# Fitting a nanobody to a VOC domain-containing protein

A surface that mixes aromatic rings, acidic side chains and exposed backbone asks several things of a binder at once. The rings need nonpolar cover, while charged and backbone groups need partners to replace the water they lose. A site on a VOC domain-containing protein from Myxococcia posed this problem for a nanobody.

Target sequence: MPISGYDHVALPAKNPEALIAFYKKLGMPILYEEQWRAGKLPAFAVQVGPHAKLNFHDPKLWQDAGFEARGPTAEPGCGDLCFVFDGTIEEAEALIRAAGAEIAYGPFDQPGGADAGRREGTSVYTRDPDGNLVELMTYPAVGRDSAMALLPREPKG

Starting nanobody: QVQLQESGGGLVQAGGSLRLSCTYSGQTSDIAVVGWFRQAPGKERETVATILMSKGGTQYADAVKGRFTISRDNAKDTVYLEMNSLKPEDTAVYYCASLLNGGRQGDYSNWGQGTQVTVSS

The two are predicted to dock like this:
């Protein structure tokens, strides 16, 4: 299929410093942080696995009336995001609490994107500092490597 | 304000089935999660099953997994608990409760009056 994967989505940020700290505590690398801090790039990103990222537009960018390369109705906190978690649901809950956040809902068993929406996962929800809904989903029936085995992998060649 | 009312309890033989209903009213757009809980005499109240109202995700206590099913019917403002293969240990007062948007996990703020389920051997 010509469209083979997610590369990135973008959200407007309200609290860049708090967002960076939160996603670092979840163990997710921050991209372009030095350029953002230097004022050379009005955006930063969160790495999501090996092949995707979540872009955040700095307030100076998305509030600029001349910047049209965004969702025109997007507001900070509009995100409803789900990340695949490699581990158990109890470990996902512990990571959220270690990041200084609270569990908003869960755990729940429900379908994610795996196996064309047919595979049920277990997920738990929190909110990032901008109020975006953040879901961590693990696929049960997998050991330490099994959640990764359910995820789409980049085909070789 | 959210109000909840249980119905469908009763006396049933072991191995039988019942379906409980939890009808909710008031500011129902504020409901994030509906849960079924139970309390047997002399025991602490325990979670039986919960449902995420937005996406339909479910959670079950181990003791009821495979025997009980929680579901919702948004057209009737009702959450059901289908109870199959009932055991004497399932005898309890069953309550439904709601967790509102913005609430903390476990902070169920609105409770029904309860409905008795009695499973005879």

The structures and changes in binding described here were all predicted, and none was measured. A script chose the replacements, making each variant from the best design so far, called the baseline. Numbering runs sequentially along each chain, without an antibody scheme.

## V33→D, L52→P and K55→S

In the binder's first recognition loop, CDR1, V33 rested against target F108. In CDR2, L52 touched target Y105, F108 and Y125, and K55 formed salt bridges with target D80 and E135. When the three replacements were introduced, predicted binding was greatly weakened, and they were discarded.

No reliable pose emerged. Losing nonpolar cover and charge pairing together probably hurt, and proline may have distorted the loop.

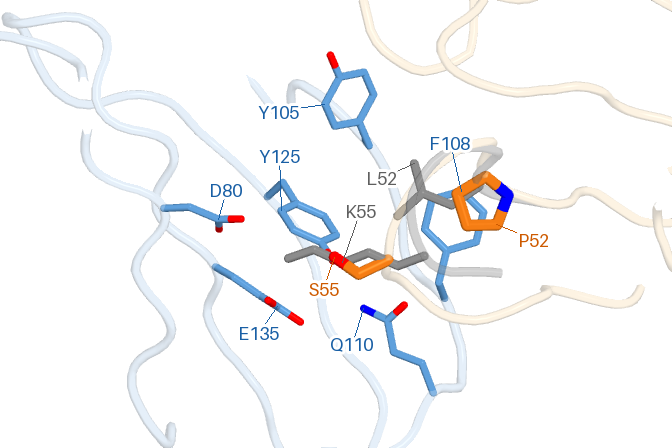
K55→S and L52→P laid onto the earlier pose near target D80, F108, Y125 and E135, with old side chains gray, new ones orange and target residues blue. Throughout, dashed lines are the polar contacts of just the one model drawn; the text follows the consensus of the predictions, so the two can differ.

## G57→K, R104→H and Q105→D

Binder G57 grazed target F108, D109 and Q110. In CDR3, R104 paired with target E102, while Q105 touched target I103 and hydrogen-bonded to the backbone of target G106. Taken as a set, the replacements appeared to strongly disfavor binding in the model, so the baseline stood.

The variant could not be placed with confidence. Lysine may have crowded the target strand, and CDR3 became more negative beside a target glutamate, but these effects could not be separated.

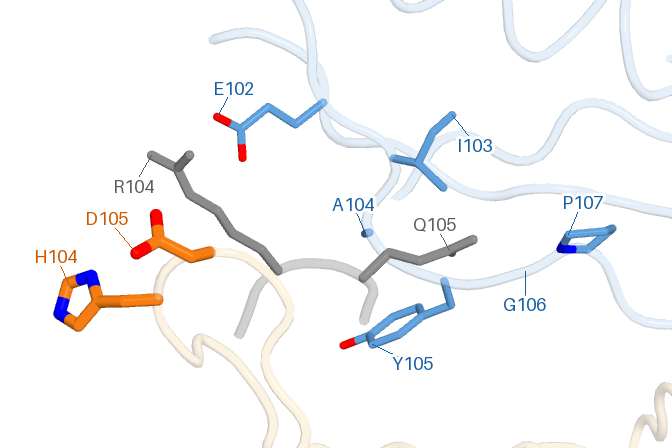
Q105→D and R104→H laid onto the earlier pose, beside target residues E102 through P107.

## G102→I

Binder G102, in CDR3, made only glancing contact with target Y105. If it became isoleucine, the prediction indicated, binding would probably be compromised. Glycine stayed.

There was no dependable structure to inspect. A branched side chain may have restricted a loop shape that glycine adopted easily.

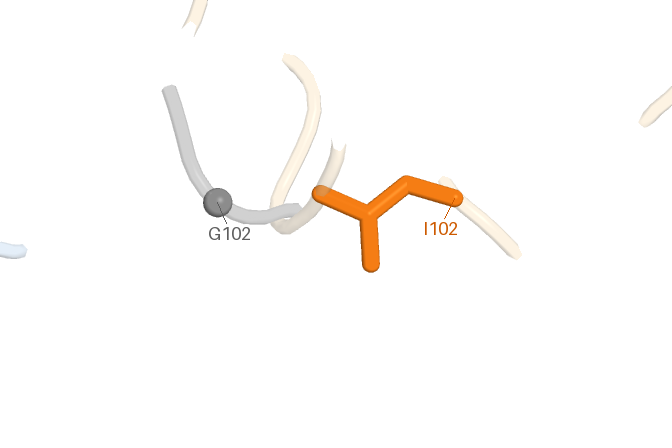
G102→I laid onto the earlier pose, with no target residue close enough to be drawn.

## T58→Y, N101→D and R104→H

Binder T58 shared a backbone-to-backbone hydrogen bond with target D109. Binder N101 brushed target Y105, and R104 held its salt bridge to target E102. Predicted binding with these replacements improved, and all three entered the baseline.

Y58 kept the backbone bond, lay against target D109 and E120, and hydrogen-bonded to E120. D101 gained a hydrogen bond to target Y105, and H104 traded the salt bridge for a hydrogen bond, while binder Q59 lost contact with target P107. Tyrosine's longer reach plausibly helped, although the gain belonged to the group.

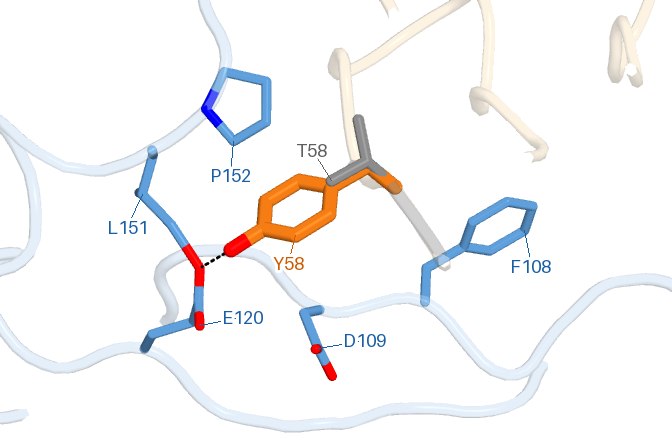
T58→Y with the old binder laid onto the new pose, near target F108, D109 and E120.

## V33→L, L52→G and Y58→S

Binder V33 now touched target Y105 and F108, L52 touched target F108 and Y125, and Y58 engaged target D109 and E120. Incorporating the replacements sharply reduced predicted affinity, and none was kept.

The model found no convincing arrangement. Glycine and serine removed much of CDR2's contact surface, which a larger residue at binder position 33 apparently could not make up for.

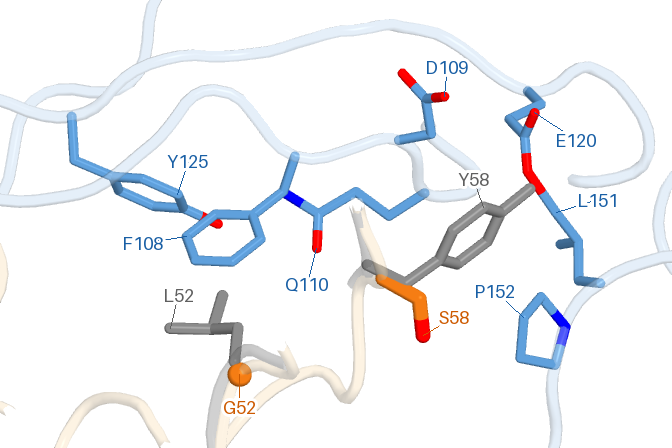
Y58→S and L52→G laid onto the earlier pose, near target F108, D109, E120 and Y125.

## G57→T

Binder G57 sat at the fringe of the target strand from F108 to Q110. What was modeled here was threonine in its place, and it appeared to impair binding severely. The baseline was unchanged.

The pose became uncertain. With neighboring binder Y58 bonded backbone to backbone with the target, this position may have needed glycine's small size or its unusual backbone angles.

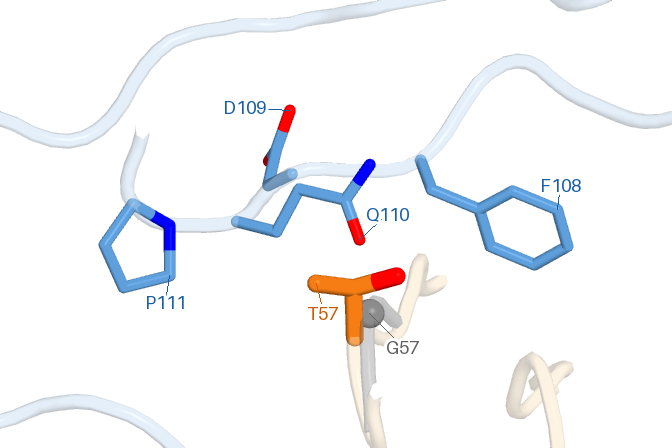
G57→T laid onto the earlier pose, beside target F108, D109, Q110 and P111.

## Q105→R

In the baseline, binder Q105 leaned on target I103 and hydrogen-bonded to the target backbone at I103, A104 and G106. When arginine was introduced, computed binding improved, and the replacement was carried forward.

R105 preserved those contacts and added a salt bridge to E93 on a target helix. That pairing probably outweighed the nearby positive charge of target R97. Elsewhere, binder Q59 regained target P107 and binder G102 gained a backbone hydrogen bond to target Y105, while the links from binder K55 to target D80 and binder D101 to target Y105 were lost.

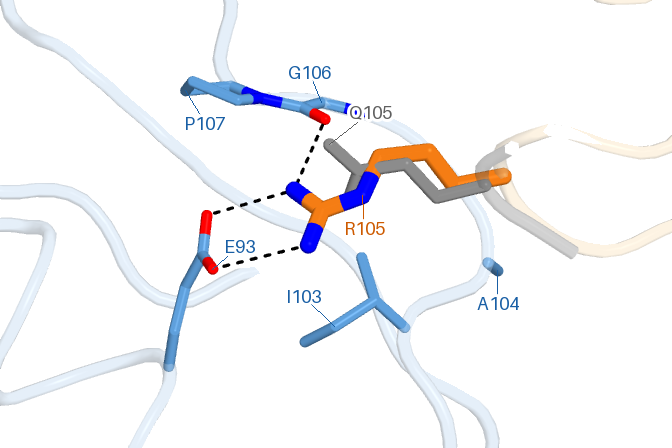
Q105→R with target E93, I103, A104, G106 and P107.

## L52→V

Binder L52 nestled against target F108 and Y125. Taken on its own, the change to valine appeared to disfavor predicted binding heavily, so leucine remained.

No trustworthy pose was obtained. Valine is also nonpolar, but it is shorter and branches nearer the backbone, which suggested that these rings called for leucine's reach and shape.

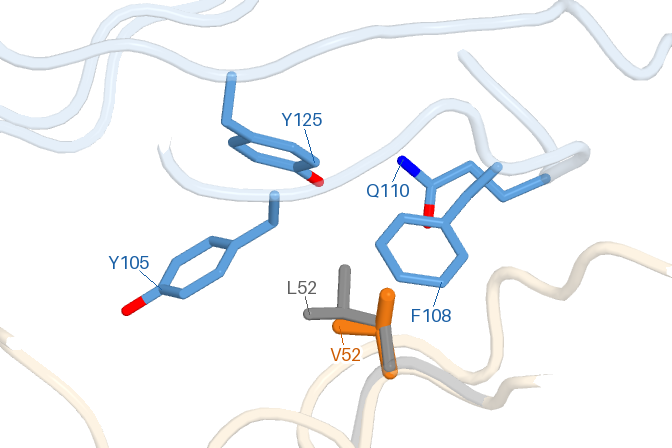
L52→V laid onto the earlier pose, near target Y105, F108, Q110 and Y125.

## G57→W

Binder G57 still only skimmed target F108, D109 and Q110. If tryptophan were placed there, binding was expected to be badly compromised, and the variant was dropped.

Again the complex could not be modeled confidently. Both threonine and tryptophan had now fared poorly, so glycine's sparse contacts probably did not signal usable space.

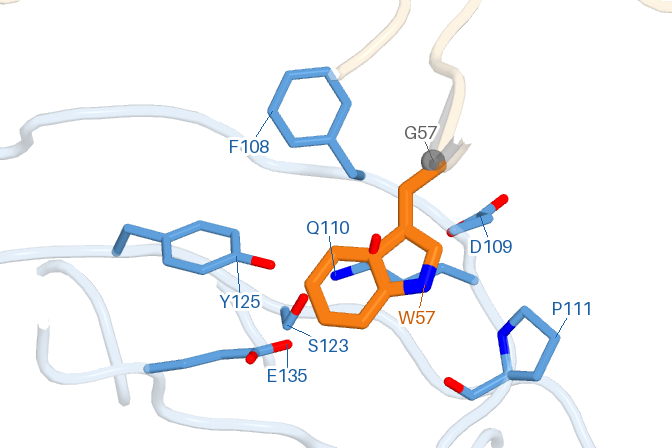
G57→W laid onto the earlier pose, among target F108, D109, Q110, Y125 and E135.

## Y58→N

Binder Y58 lay against target D109 and E120, with a hydrogen bond to each. Modeled binding with asparagine worsened greatly, and tyrosine was retained.

The variant had no well-defined pose. Asparagine can form hydrogen bonds, but it probably could neither reach target E120 nor replace the ring's broad surface.

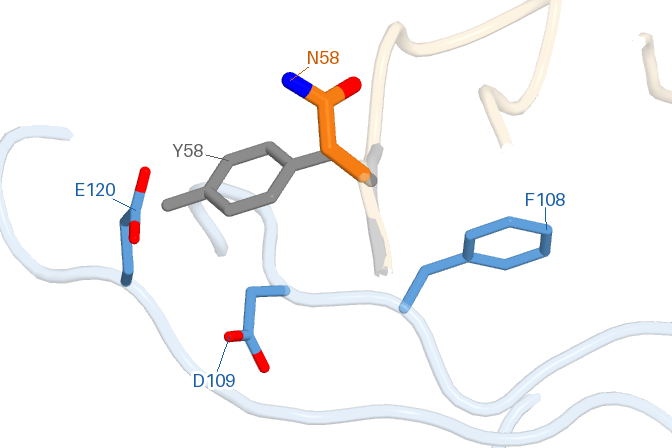
Y58→N laid onto the earlier pose, near target F108, D109 and E120.

## I51→W and R105→Y

Binder I51, in CDR2, scarcely reached target F108, whereas R105 paired with target E93 and bonded to the target loop's backbone. Incorporating both aromatic residues reduced predicted affinity, and neither was adopted.

W51 remained peripheral. The new tyrosine lay on target A104, Y105 and G106 and kept the G106 hydrogen bond, but lost the salt bridge and the backbone bonds to target I103 and A104. Among other shifts, binder K55 switched from target E135 to D80. The added packing seemed a poor exchange for the lost polar contacts.

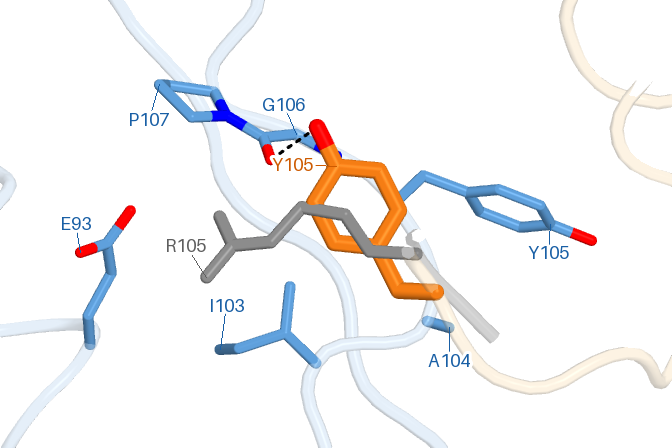
R105→Y with target E93 and residues I103 through P107.

## R105→Y

Here binder R105, the partner of target E93 and the loop backbone, was replaced alone. The modeled tyrosine appeared to impair binding severely, so arginine stayed.

The ring again touched target A104, Y105 and G106, but kept neither the salt bridge nor any of arginine's hydrogen bonds, the likely source of the loss. The milder result with I51→W suggested that tryptophan had softened the damage, although its own slight contact did not explain how.

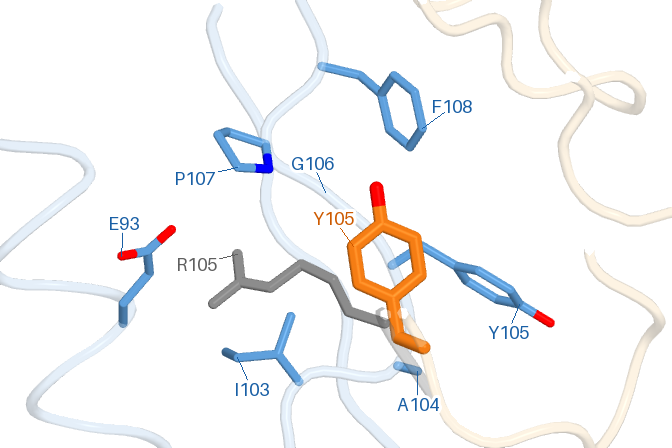
R105→Y with target E93 and residues I103 through F108.

## A32→P and H104→R

Binder A32, in CDR1, touched target Y105, and binder H104 rested on target E102 and hydrogen-bonded to it. When both replacements were introduced, predicted binding was weakened, and the baseline stood.

P32 kept the ring contact and R104 restored the salt bridge to target E102, but binder G102 lost its backbone bond to target Y105. Either replacement might have nudged the loops, and regaining a charge pair was not enough to compensate.

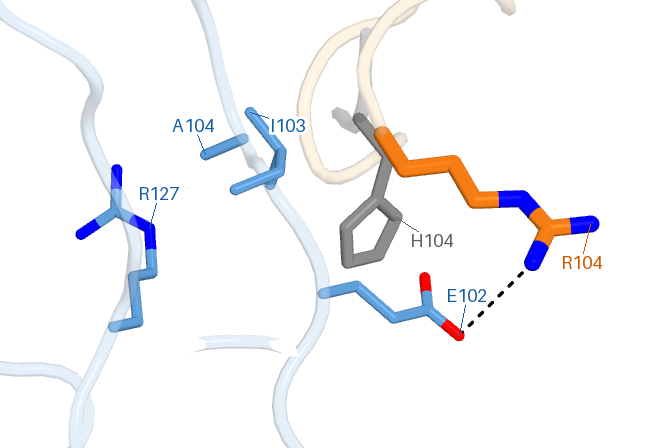
H104→R with target E102, I103, A104 and R127.

## T50→V, G102→Y and G103→A

Binder T50, in CDR2, lightly touched target F108. Binder G102 and G103 made backbone hydrogen bonds to target Y105 and R127, respectively. Taken together, the replacements appeared to strongly disfavor computed binding and were set aside.

V50 settled against target F108, but the pose shifted, and neither new CDR3 residue held a consistent contact. As with G102→I, the loop may have depended on glycine's flexibility.

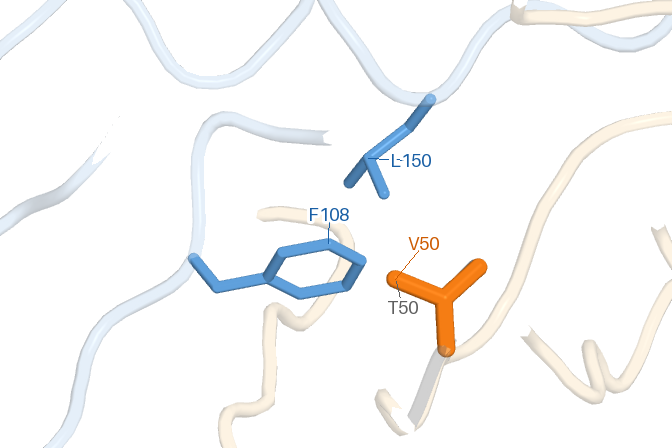
T50→V with the old binder laid onto the new pose, near target F108 and L150.

## I51→F, K55→P and R105→M

Binder I51 grazed target F108, K55 bonded to target Y125 and paired with target E135, and R105 paired with target E93. If all three were replaced, the model indicated, binding would probably be severely compromised. The variant was not kept.

Its placement was unreliable. Removing two positive partners for target glutamates was a plausible cause, possibly compounded by proline in CDR2.

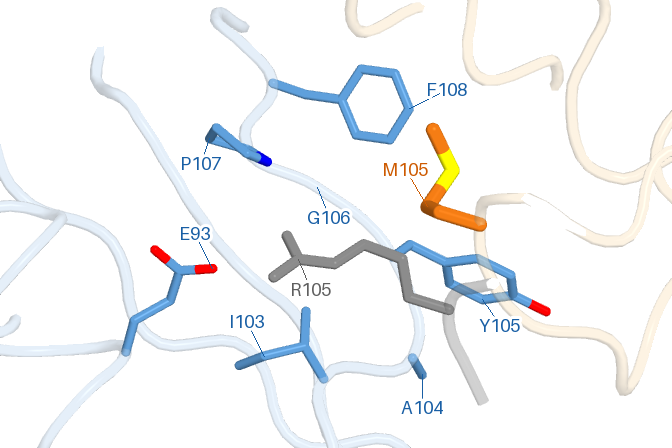
R105→M with target E93 and residues I103 through F108.

## L100→R and H104→L

In CDR3, binder L100 had marginal contact with target Y105, while H104 touched and hydrogen-bonded to target E102. Predicted binding with this pair improved, and both joined the baseline.

R100 stayed marginal, and L104 lay against target E102 without a hydrogen bond. Binder D101 recovered its bond to target Y105. The loop may have settled more favorably, but the contacts did not clearly explain the gain or single out either replacement.

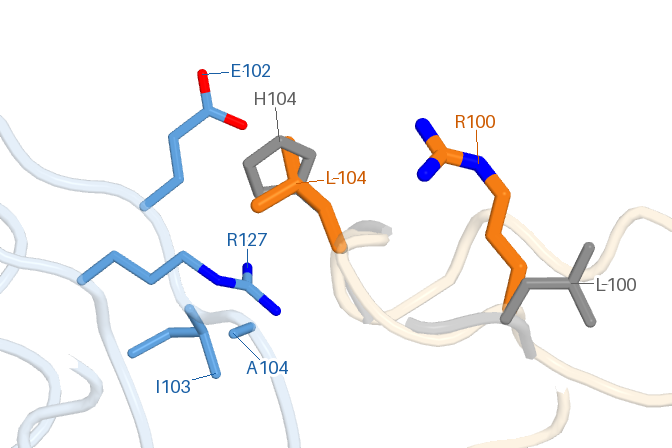
H104→L and L100→R with target E102, I103, A104 and R127.

## The resulting design

That last variant was the best overall, differing from the start by T58→Y, L100→R, N101→D, R104→L and Q105→R. It was predicted to bind far better than the starting nanobody, with moderate confidence in the modeled interface.

Final nanobody: QVQLQESGGGLVQAGGSLRLSCTYSGQTSDIAVVGWFRQAPGKERETVATILMSKGGYQYADAVKGRFTISRDNAKDTVYLEMNSLKPEDTAVYYCASLRDGGLRGDYSNWGQGTQVTVSS

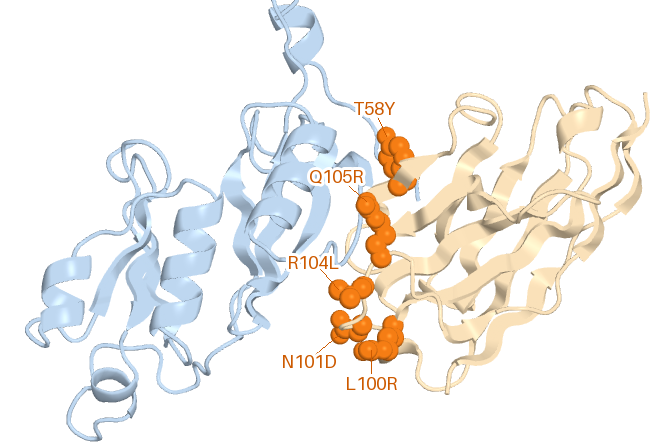
The whole final complex, with the target pale blue, the binder pale orange and the side chains that differ from the start shown as orange spheres.

## What this target wants from a binder

The predictions favored two anchors that combined backbone hydrogen bonds with a side chain reaching a glutamate. One was tyrosine at binder position 58, against target D109 and E120. The other was arginine at binder position 105, running along the target loop to E93. They also favored nonpolar cover for target Y105, F108 and Y125, supplied by binder A32, V33 and L52. Binder K55 offered a positive partner for target E135, though it was never changed alone. Likewise, binder R100, D101 and L104 were favored only in combinations.

The predictions argued against shortening binder L52 or Y58, exchanging R105 for tyrosine, and adding bulk at binder G57 or G102. Those glycines had little contact with the target, yet every variant that replaced one was predicted to bind less well.